# Editing a minibinder against L-fuculose phosphate aldolase

The target is L-fuculose phosphate aldolase from Methanothermobacter.

Target sequence: MNPIREVVDVSLHIYRTGLVSGIGGNVSARMGDRVFITPTMVPLGEVSLRNVVVVDLNGRVIRGGRPSSELGLHLEVYRARPDVGGIVHTHSPHARAFSIAGVQIEKMEGFMGLGRGYIPMVPYHPPGSRELAAECGRVMVDEDAAILENHGVVCAGEGLRDALLLAEFIEESARTQFIAETLKSMKK

Starting binder: LLEELILKADRYSAAFIHYHNRFKEAVRSGASGEEVERKLRRAIKYAGKHGETLEEIVEEYEREKRQ

Predicted complex (target, then binder):
Amino acid sequence: MNPIREVVDVSLHIYRTGLVSGIGGNVSARMGDRVFITPTMVPLGEVSLRNVVVVDLNGRVIRGGRPSSELGLHLEVYRARPDVGGIVHTHSPHARAFSIAGVQIEKMEGFMGLGRGYIPMVPYHPPGSRELAAECGRVMVDEDAAILENHGVVCAGEGLRDALLLAEFIEESARTQFIAETLKSMKK
Amino acid sequence: LLEELILKADRYSAAFIHYHNRFKEAVRSGASGEEVERKLRRAIKYAGKHGETLEEIVEEYEREKRQ
Repeated sequence: MNPIREVVDVSLHIYRTGLVSGIGGNVSARMGDRVFITPTMVPLGEVSLRNVVVVDLNGRVIRGGRPSSELGLHLEVYRARPDVGGIVHTHSPHARAFSIAGVQIEKMEGFMGLGRGYIPMVPYHPPGSRELAAECGRVMVDEDAAILENHGVVCAGEGLRDALLLAEFIEESARTQFIAETLKSMKK
Repeated sequence: LLEELILKADRYSAAFIHYHNRFKEAVRSGASGEEVERKLRRAIKYAGKHGETLEEIVEEYEREKRQ
């Protein structure tokens, strides 16, 4: 699999399906000791074979321009998880709403073997900060997804497609949970 | 071909070690049976993938040497 092509395809899909808007969100894949990540200040709908940035595991740019401002977050997750080959960060509407409201999103039974409980919430830190990156790495040592307070969602998978499917499922779960809770409140 | 398989084997080996260690720590810290099993299942998965990849490496190495 060509990791640059995969980053492009996933970025375009996320943008087209509304999991991000504007210049929000970022996507990366890892092959060996190299990370292929979306550029900063470029809408995911405009990511291309020419503008994907290649960095090493220390964040040094090997090829391309300026990487996503969340590069540190991606690197911390890769360092914590040797099994992870792809990371997706989204600002999808329903999951983001839960992150703002401080309400947990429930792990639905049978979802990719994640077990029961709630998707962990990372406390607010400024986007792009070292603190956010470090906290994500710590939380995701045993978790495949995290909700970033007042921000969005980070999903990790063995491959980039696995990370994408998890991000889509979390957005669907948040939407379903919101509707179900709204319906329950209307019964009163 | 061969280099890509070797990188793949390296990752599966590292993933196995990661989950094996997480499994041991979970047992030592008294984690729930469900959490312990989840970690062990992931370790088993990557041990299997590692072995499968090593077999692919053997086959590819033999193929390349015959040329």

All structures and binding effects described here are computed, and confirming them would take experiments.

## p.Tyr12Glu, p.His18Phe, p.Tyr19Asp and p.Glu34Arg

In predicted binding, this variant is severely impaired relative to the starting binder, our initial template. It cannot be placed reliably on the target. In the template, binder His18 hydrogen-bonds to the backbone of target Val141, and binder Tyr19 to target Arg81 and Asp83. Losing those bonds, or introducing acids near target Asp83 and Glu158, could be responsible.

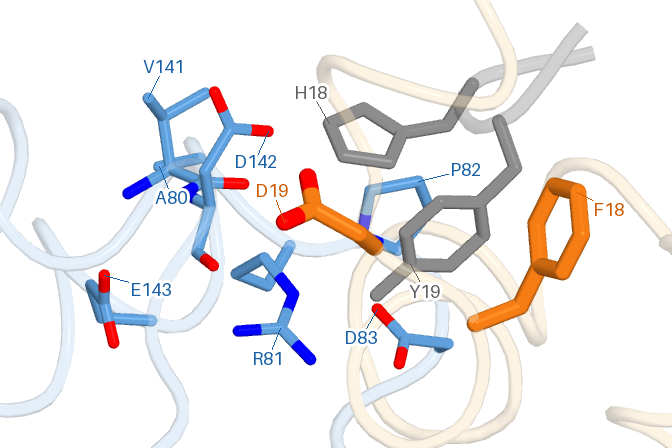
Edits p.His18Phe and p.Tyr19Asp are overlaid on the template's pose, with old side chains gray, new ones orange, and target residues, including Arg81, Asp83 and Val141, blue. Here and below, any dashes link polar atoms that lie close in one sampled model; some don't hold up in repeat predictions, and the text doesn't count them.

## p.Arg11Ser, p.Tyr19Phe, p.Arg42Leu and p.Lys45Arg

These four edits go in together, and what follows is a large predicted loss of binding. The new contacts are uncertain, but binder Phe19 lacks tyrosine's hydrogen-bonding hydroxyl, and binder Leu42 cannot replace arginine's salt bridge to target Asp144. Either may contribute.

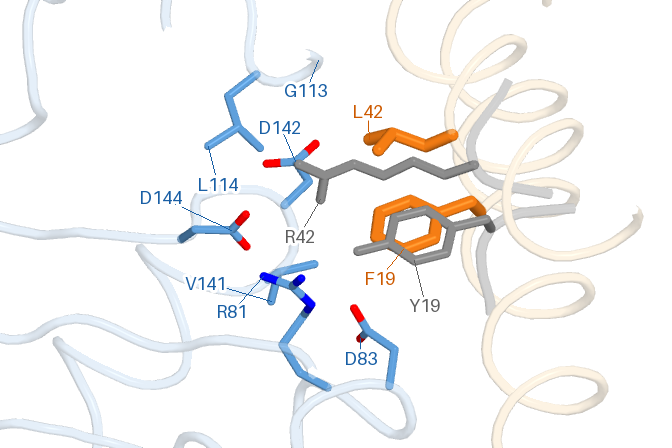
Edits p.Tyr19Phe and p.Arg42Leu appear with target Arg81, Asp83 and Asp144.

## p.Lys49His

For p.Lys49His, computed binding is essentially unaltered, so the template stays. Binder Lys49 forms a salt bridge with target Glu158, whereas histidine makes no lasting contact. The bridge seems dispensable, perhaps because binder Lys45 pairs with the same carboxylate.

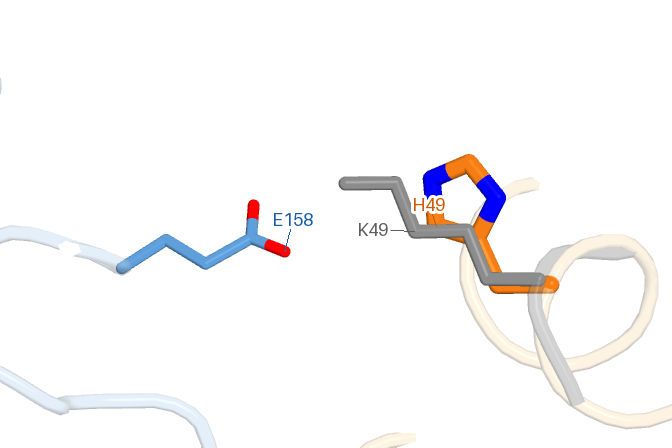
Edit p.Lys49His is shown with target Glu158.

## p.Leu7His

The predicted effect of p.Leu7His on binding is about neutral, and the edit is left behind. Leu7, on the binder's first helix, only grazes target Gly32, and histidine finds no steady partner, so there is probably little to lose.

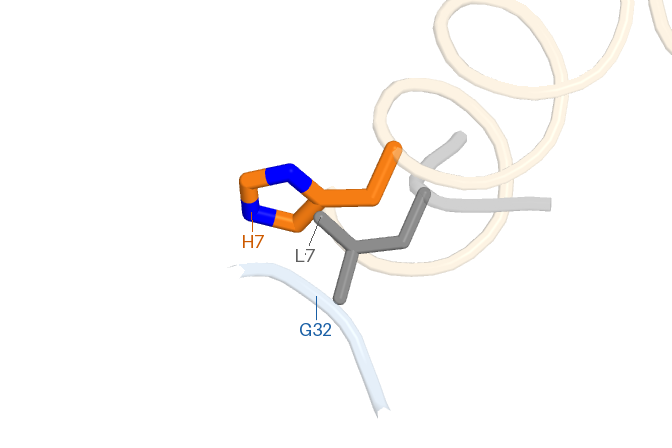
Edit p.Leu7His is drawn with target Gly32.

## p.Leu7Glu

The modeled complex suggests that p.Leu7Glu leaves binding much as in the template. Glutamate also gives up the faint contact with target Gly32 and gains nothing. The binder appears to tolerate a charge here, but leucine stays.

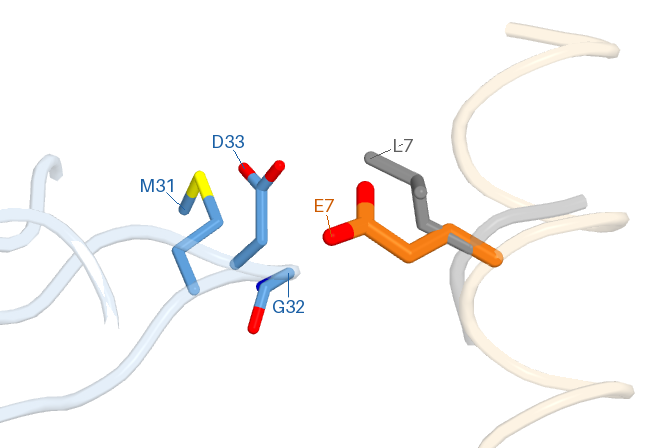
Edit p.Leu7Glu appears with target Met31, Gly32 and Asp33.

## p.Arg11Lys

As for binding, the p.Arg11Lys variant is predicted to be roughly unchanged, and it is set aside. Binder Arg11 brushes target Arg30, Pro82, Val84, Gly85 and Glu158. Lysine keeps the charge and skims only Pro82 and Glu158, apparently exchanging one loose fit for another.

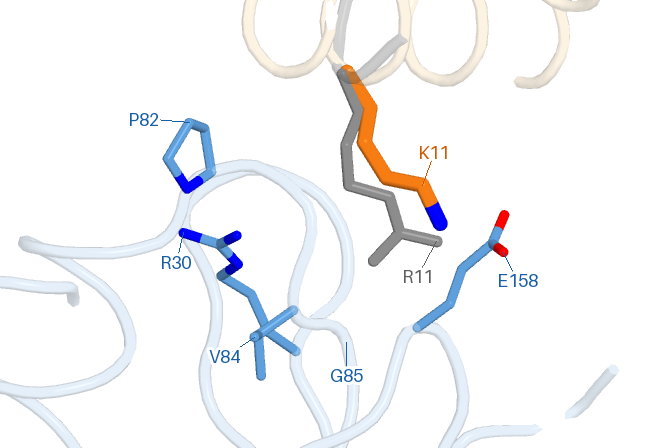
Edit p.Arg11Lys is shown with target Arg30, Pro82 and Glu158.

## p.Ala15Gly

The binder takes p.Ala15Gly, and predicted binding is enhanced, making this variant the template. Binder Ala15 rests against target Asp83, which glycine hardly reaches. Nearby, binder Arg11, Tyr12 and His18 now settle against target Asp83, Glu158 and Arg81, respectively.

Removing the methyl group may let the first helix seat better against this loop. That seems to outweigh binder Tyr19 losing its hold on target Asp83, and binder Tyr46 its hydrogen bond to target Glu158.

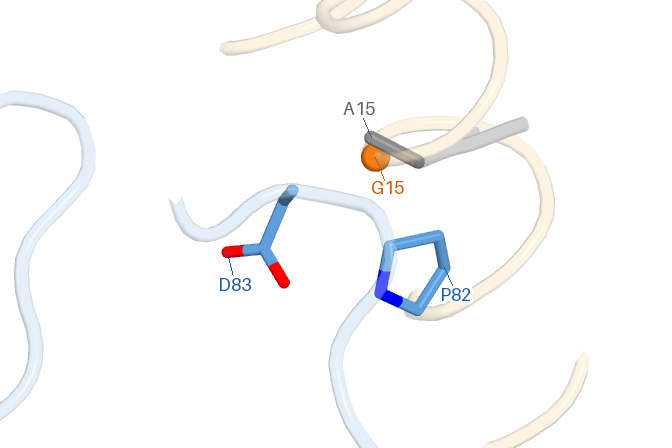
Edit p.Ala15Gly is drawn with target Pro82 and Asp83.

## p.Ala14Asn

Computed binding for p.Ala14Asn is about level with the template, which is retained. Alanine and asparagine both lie against target Pro82, and the amide adds no hydrogen bond to the target, which may explain the indifference.

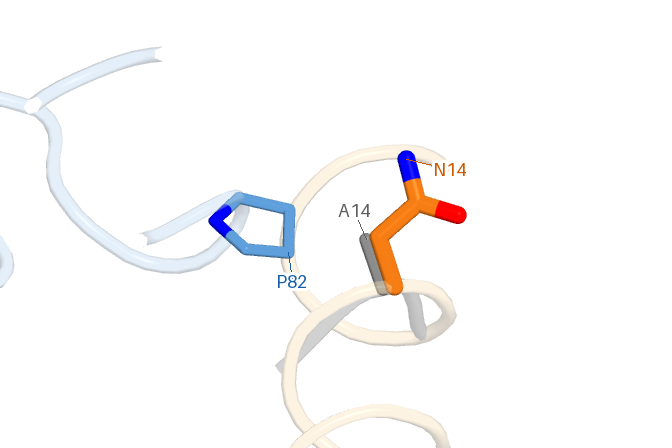
Edit p.Ala14Asn appears with target Pro82.

## p.Arg11Gln

The effect of p.Arg11Gln on predicted binding is positive, and the edit joins the template. Glutamine preserves arginine's packing against target Asp83 and adds hydrogen bonds to the backbones of target Asp83 and Glu158, although binder Lys45 loses its salt bridge to the latter. Since lysine brought no gain on the earlier template, the benefit probably comes from the amide's fit to the main chain more than from smaller size.

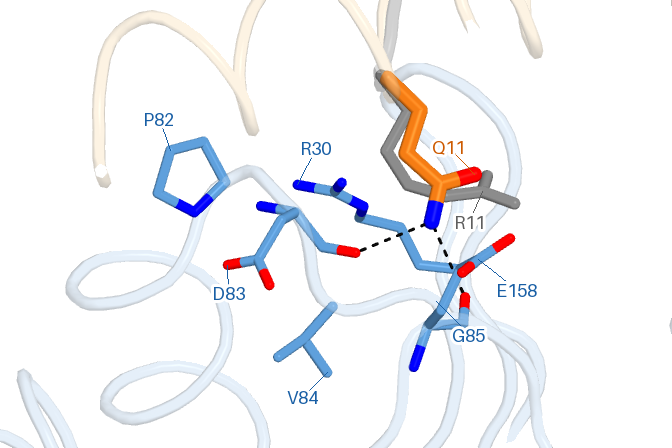
Edit p.Arg11Gln is shown with target Pro82, Asp83 and Glu158.

## p.Tyr46Lys

Modeling suggests that p.Tyr46Lys greatly loosens binding, so tyrosine stays. From the binder's second helix, Tyr46 hydrogen-bonds to target Asp83 and lies against both it and Glu158. The variant has no dependable placement. Lysine might seem a natural partner for two acids, but charge apparently cannot substitute for the broad ring and its hydroxyl.

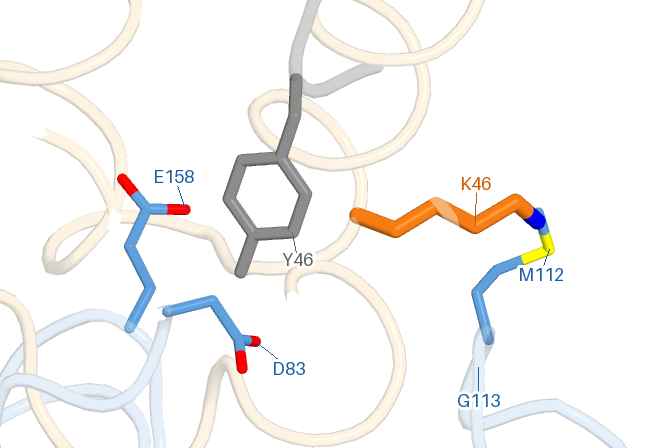
Edit p.Tyr46Lys is overlaid on the template's pose with target Asp83 and Glu158.

## p.Tyr12Arg, p.Gly15Asn, p.His18Ser and p.Arg42Lys

In predicted binding, this variant is heavily impaired, and it is dropped. Its position is unresolved, so the clues come from the template, where binder Tyr12 hydrogen-bonds to target Glu158 and binder His18 leans on target Arg81 and Pro82. Both rings disappear, asparagine may crowd binder position 15, and lysine may miss arginine's bridge to target Asp144. These effects cannot be separated.

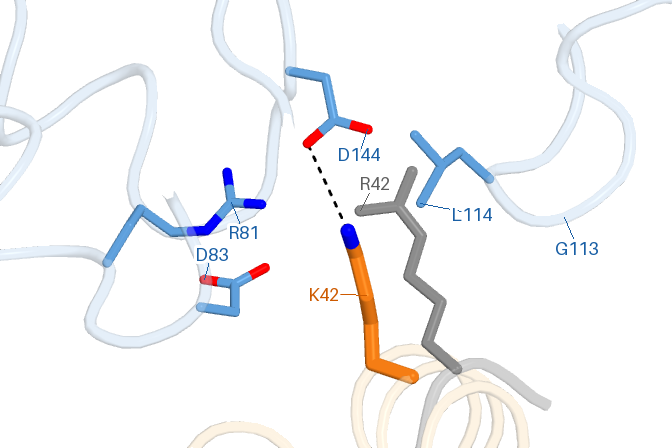
Edit p.Arg42Lys is drawn with target Arg81, Gly113 and Asp144.

## p.Arg42Asp

Changing the binder by p.Arg42Asp brings a predicted impairment, and the template stands. Binder Arg42, though close to the positive target Arg81, forms a salt bridge with target Asp144 and a hydrogen bond to the target's Gly113 backbone. Aspartate keeps neither, probably being too short and of the same charge as Asp144. Binder Arg38 also loses its bond to the backbone of target Asp142.

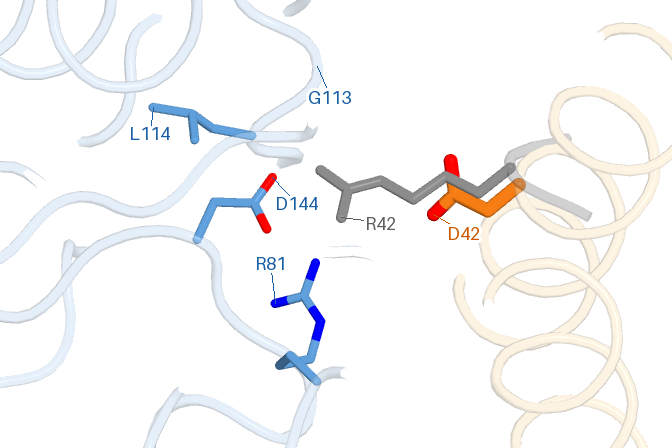
Edit p.Arg42Asp appears with target Arg81, Gly113 and Asp144.

## p.Glu4Gln, p.Gly15Ala, p.Leu40Val and p.Arg42Lys

Computed binding for this combination is far weaker, and nothing is carried forward. Binder Lys42 keeps the charge but none of arginine's contacts, while binder Gln4 and Val40 have no stable target partners.

With alanine back against target Asp83, binder Tyr19 regains its contacts there, but binder Gln11 switches a backbone hydrogen bond from target Asp83 to Pro82, and binder Leu7 leaves target Met31 and Gly32. Binder positions 15 and 42 are the likeliest causes, though neither is isolated here.

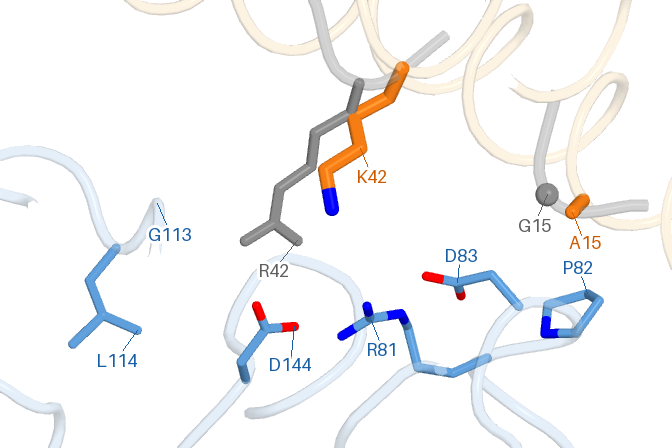
Edits p.Arg42Lys and p.Gly15Ala are shown with target Asp83, Gly113 and Asp144.

## p.Ala14Arg, p.Tyr19Trp, p.His20Phe and p.Arg41Glu

The joint effect of these edits on predicted binding is favorable, and all four enter the template. Where binder Tyr19 hydrogen-bonds to target Arg81, the larger tryptophan spreads across target Arg81, Leu114 and Asp142 and hydrogen-bonds to Asp83. Binder Arg14 keeps alanine's contact with target Pro82 and adds a bond to its backbone, despite the like charge of nearby target Arg30.

Binder positions 20 and 41 make no persistent target contact before or after. Elsewhere, binder Lys39 gains a salt bridge to target Asp142, although binder Glu35 also approaches that acid and binder Leu7 leaves target Gly32. Trp19 and Arg14 plausibly drive the gain, but neither is tested alone.

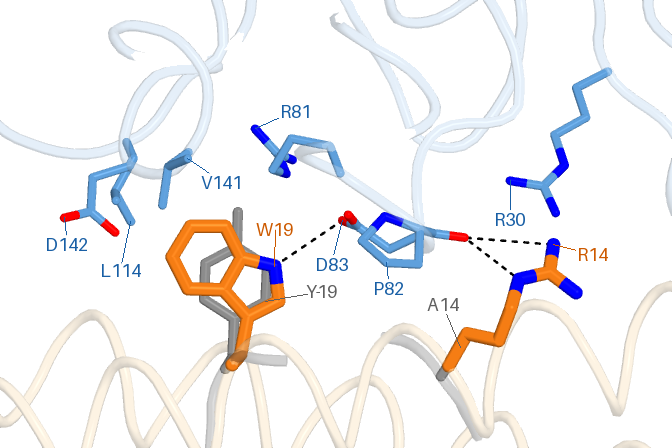
Edits p.Tyr19Trp and p.Ala14Arg appear with target Arg81, Pro82, Asp83, Leu114 and Asp142.

## p.Lys39Arg, p.Arg42Phe, p.Tyr46Thr and p.Lys49Ile

Modeling suggests that these edits sharply loosen binding relative to the template, which is kept. No trustworthy arrangement emerges. Binder Lys39, Arg42 and Lys49 otherwise form salt bridges with target Asp142, Asp144 and Glu158, respectively. Given the single edits, losing binder Arg42 and Tyr46 probably matters more than losing Lys49.

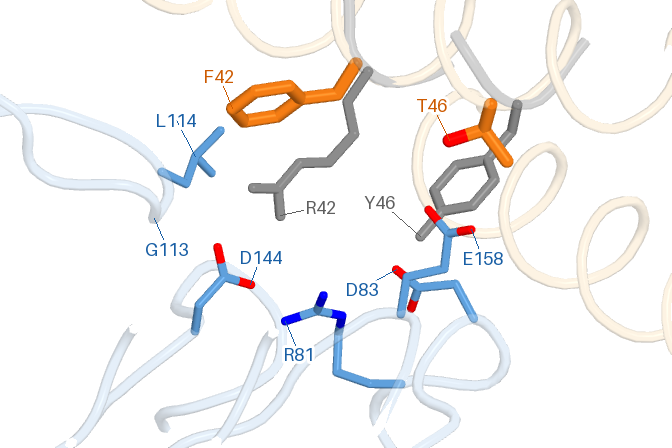
Edits p.Arg42Phe and p.Tyr46Thr are overlaid on the template's pose with target Asp83, Asp144 and Glu158.

## What this target wants from a binder

The best design carries p.Arg11Gln, p.Ala14Arg, p.Ala15Gly, p.Tyr19Trp, p.His20Phe and p.Arg41Glu. It is predicted to bind far better than the starting binder, with a confidently modeled interface.

Final binder: LLEELILKADQYSRGFIHWFNRFKEAVRSGASGEEVERKLERAIKYAGKHGETLEEIVEEYEREKRQ

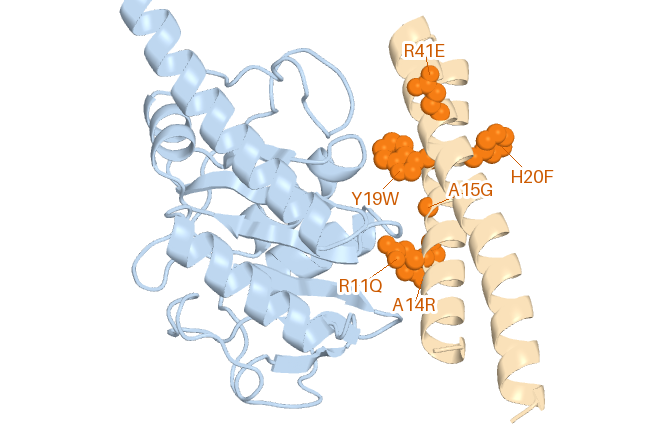
The final complex shows the target in pale blue, the binder in pale orange, and side chains that differ from the start as orange spheres.

The predictions favor a first helix fitted against the target's Arg81–Asp83 loop. On the binder, that means glycine at 15, apparently for clearance, and glutamine at 11 for backbone hydrogen bonds. Rings at 12, 18 and 19 combine packing with hydrogen bonding, with Trp19 and Arg14 supported only as part of a group.

On the binder's second helix, they favor tyrosine at 46 against target Asp83 and Glu158, and arginine at 42 reaching target Asp144. Binder Arg22 and Lys39 pair with target Asp142, and binder Glu34 with target Arg116, though their individual worth is untested. Binder positions 7 and 49 tolerate the single edits tried.

The models argue against lysine at 46 and aspartate at 42, and, less directly, against lysine at 42 or removing the first helix's interface rings. Although this site is rich in acids, positive charge alone seems insufficient without suitable shape and hydrogen-bonding geometry.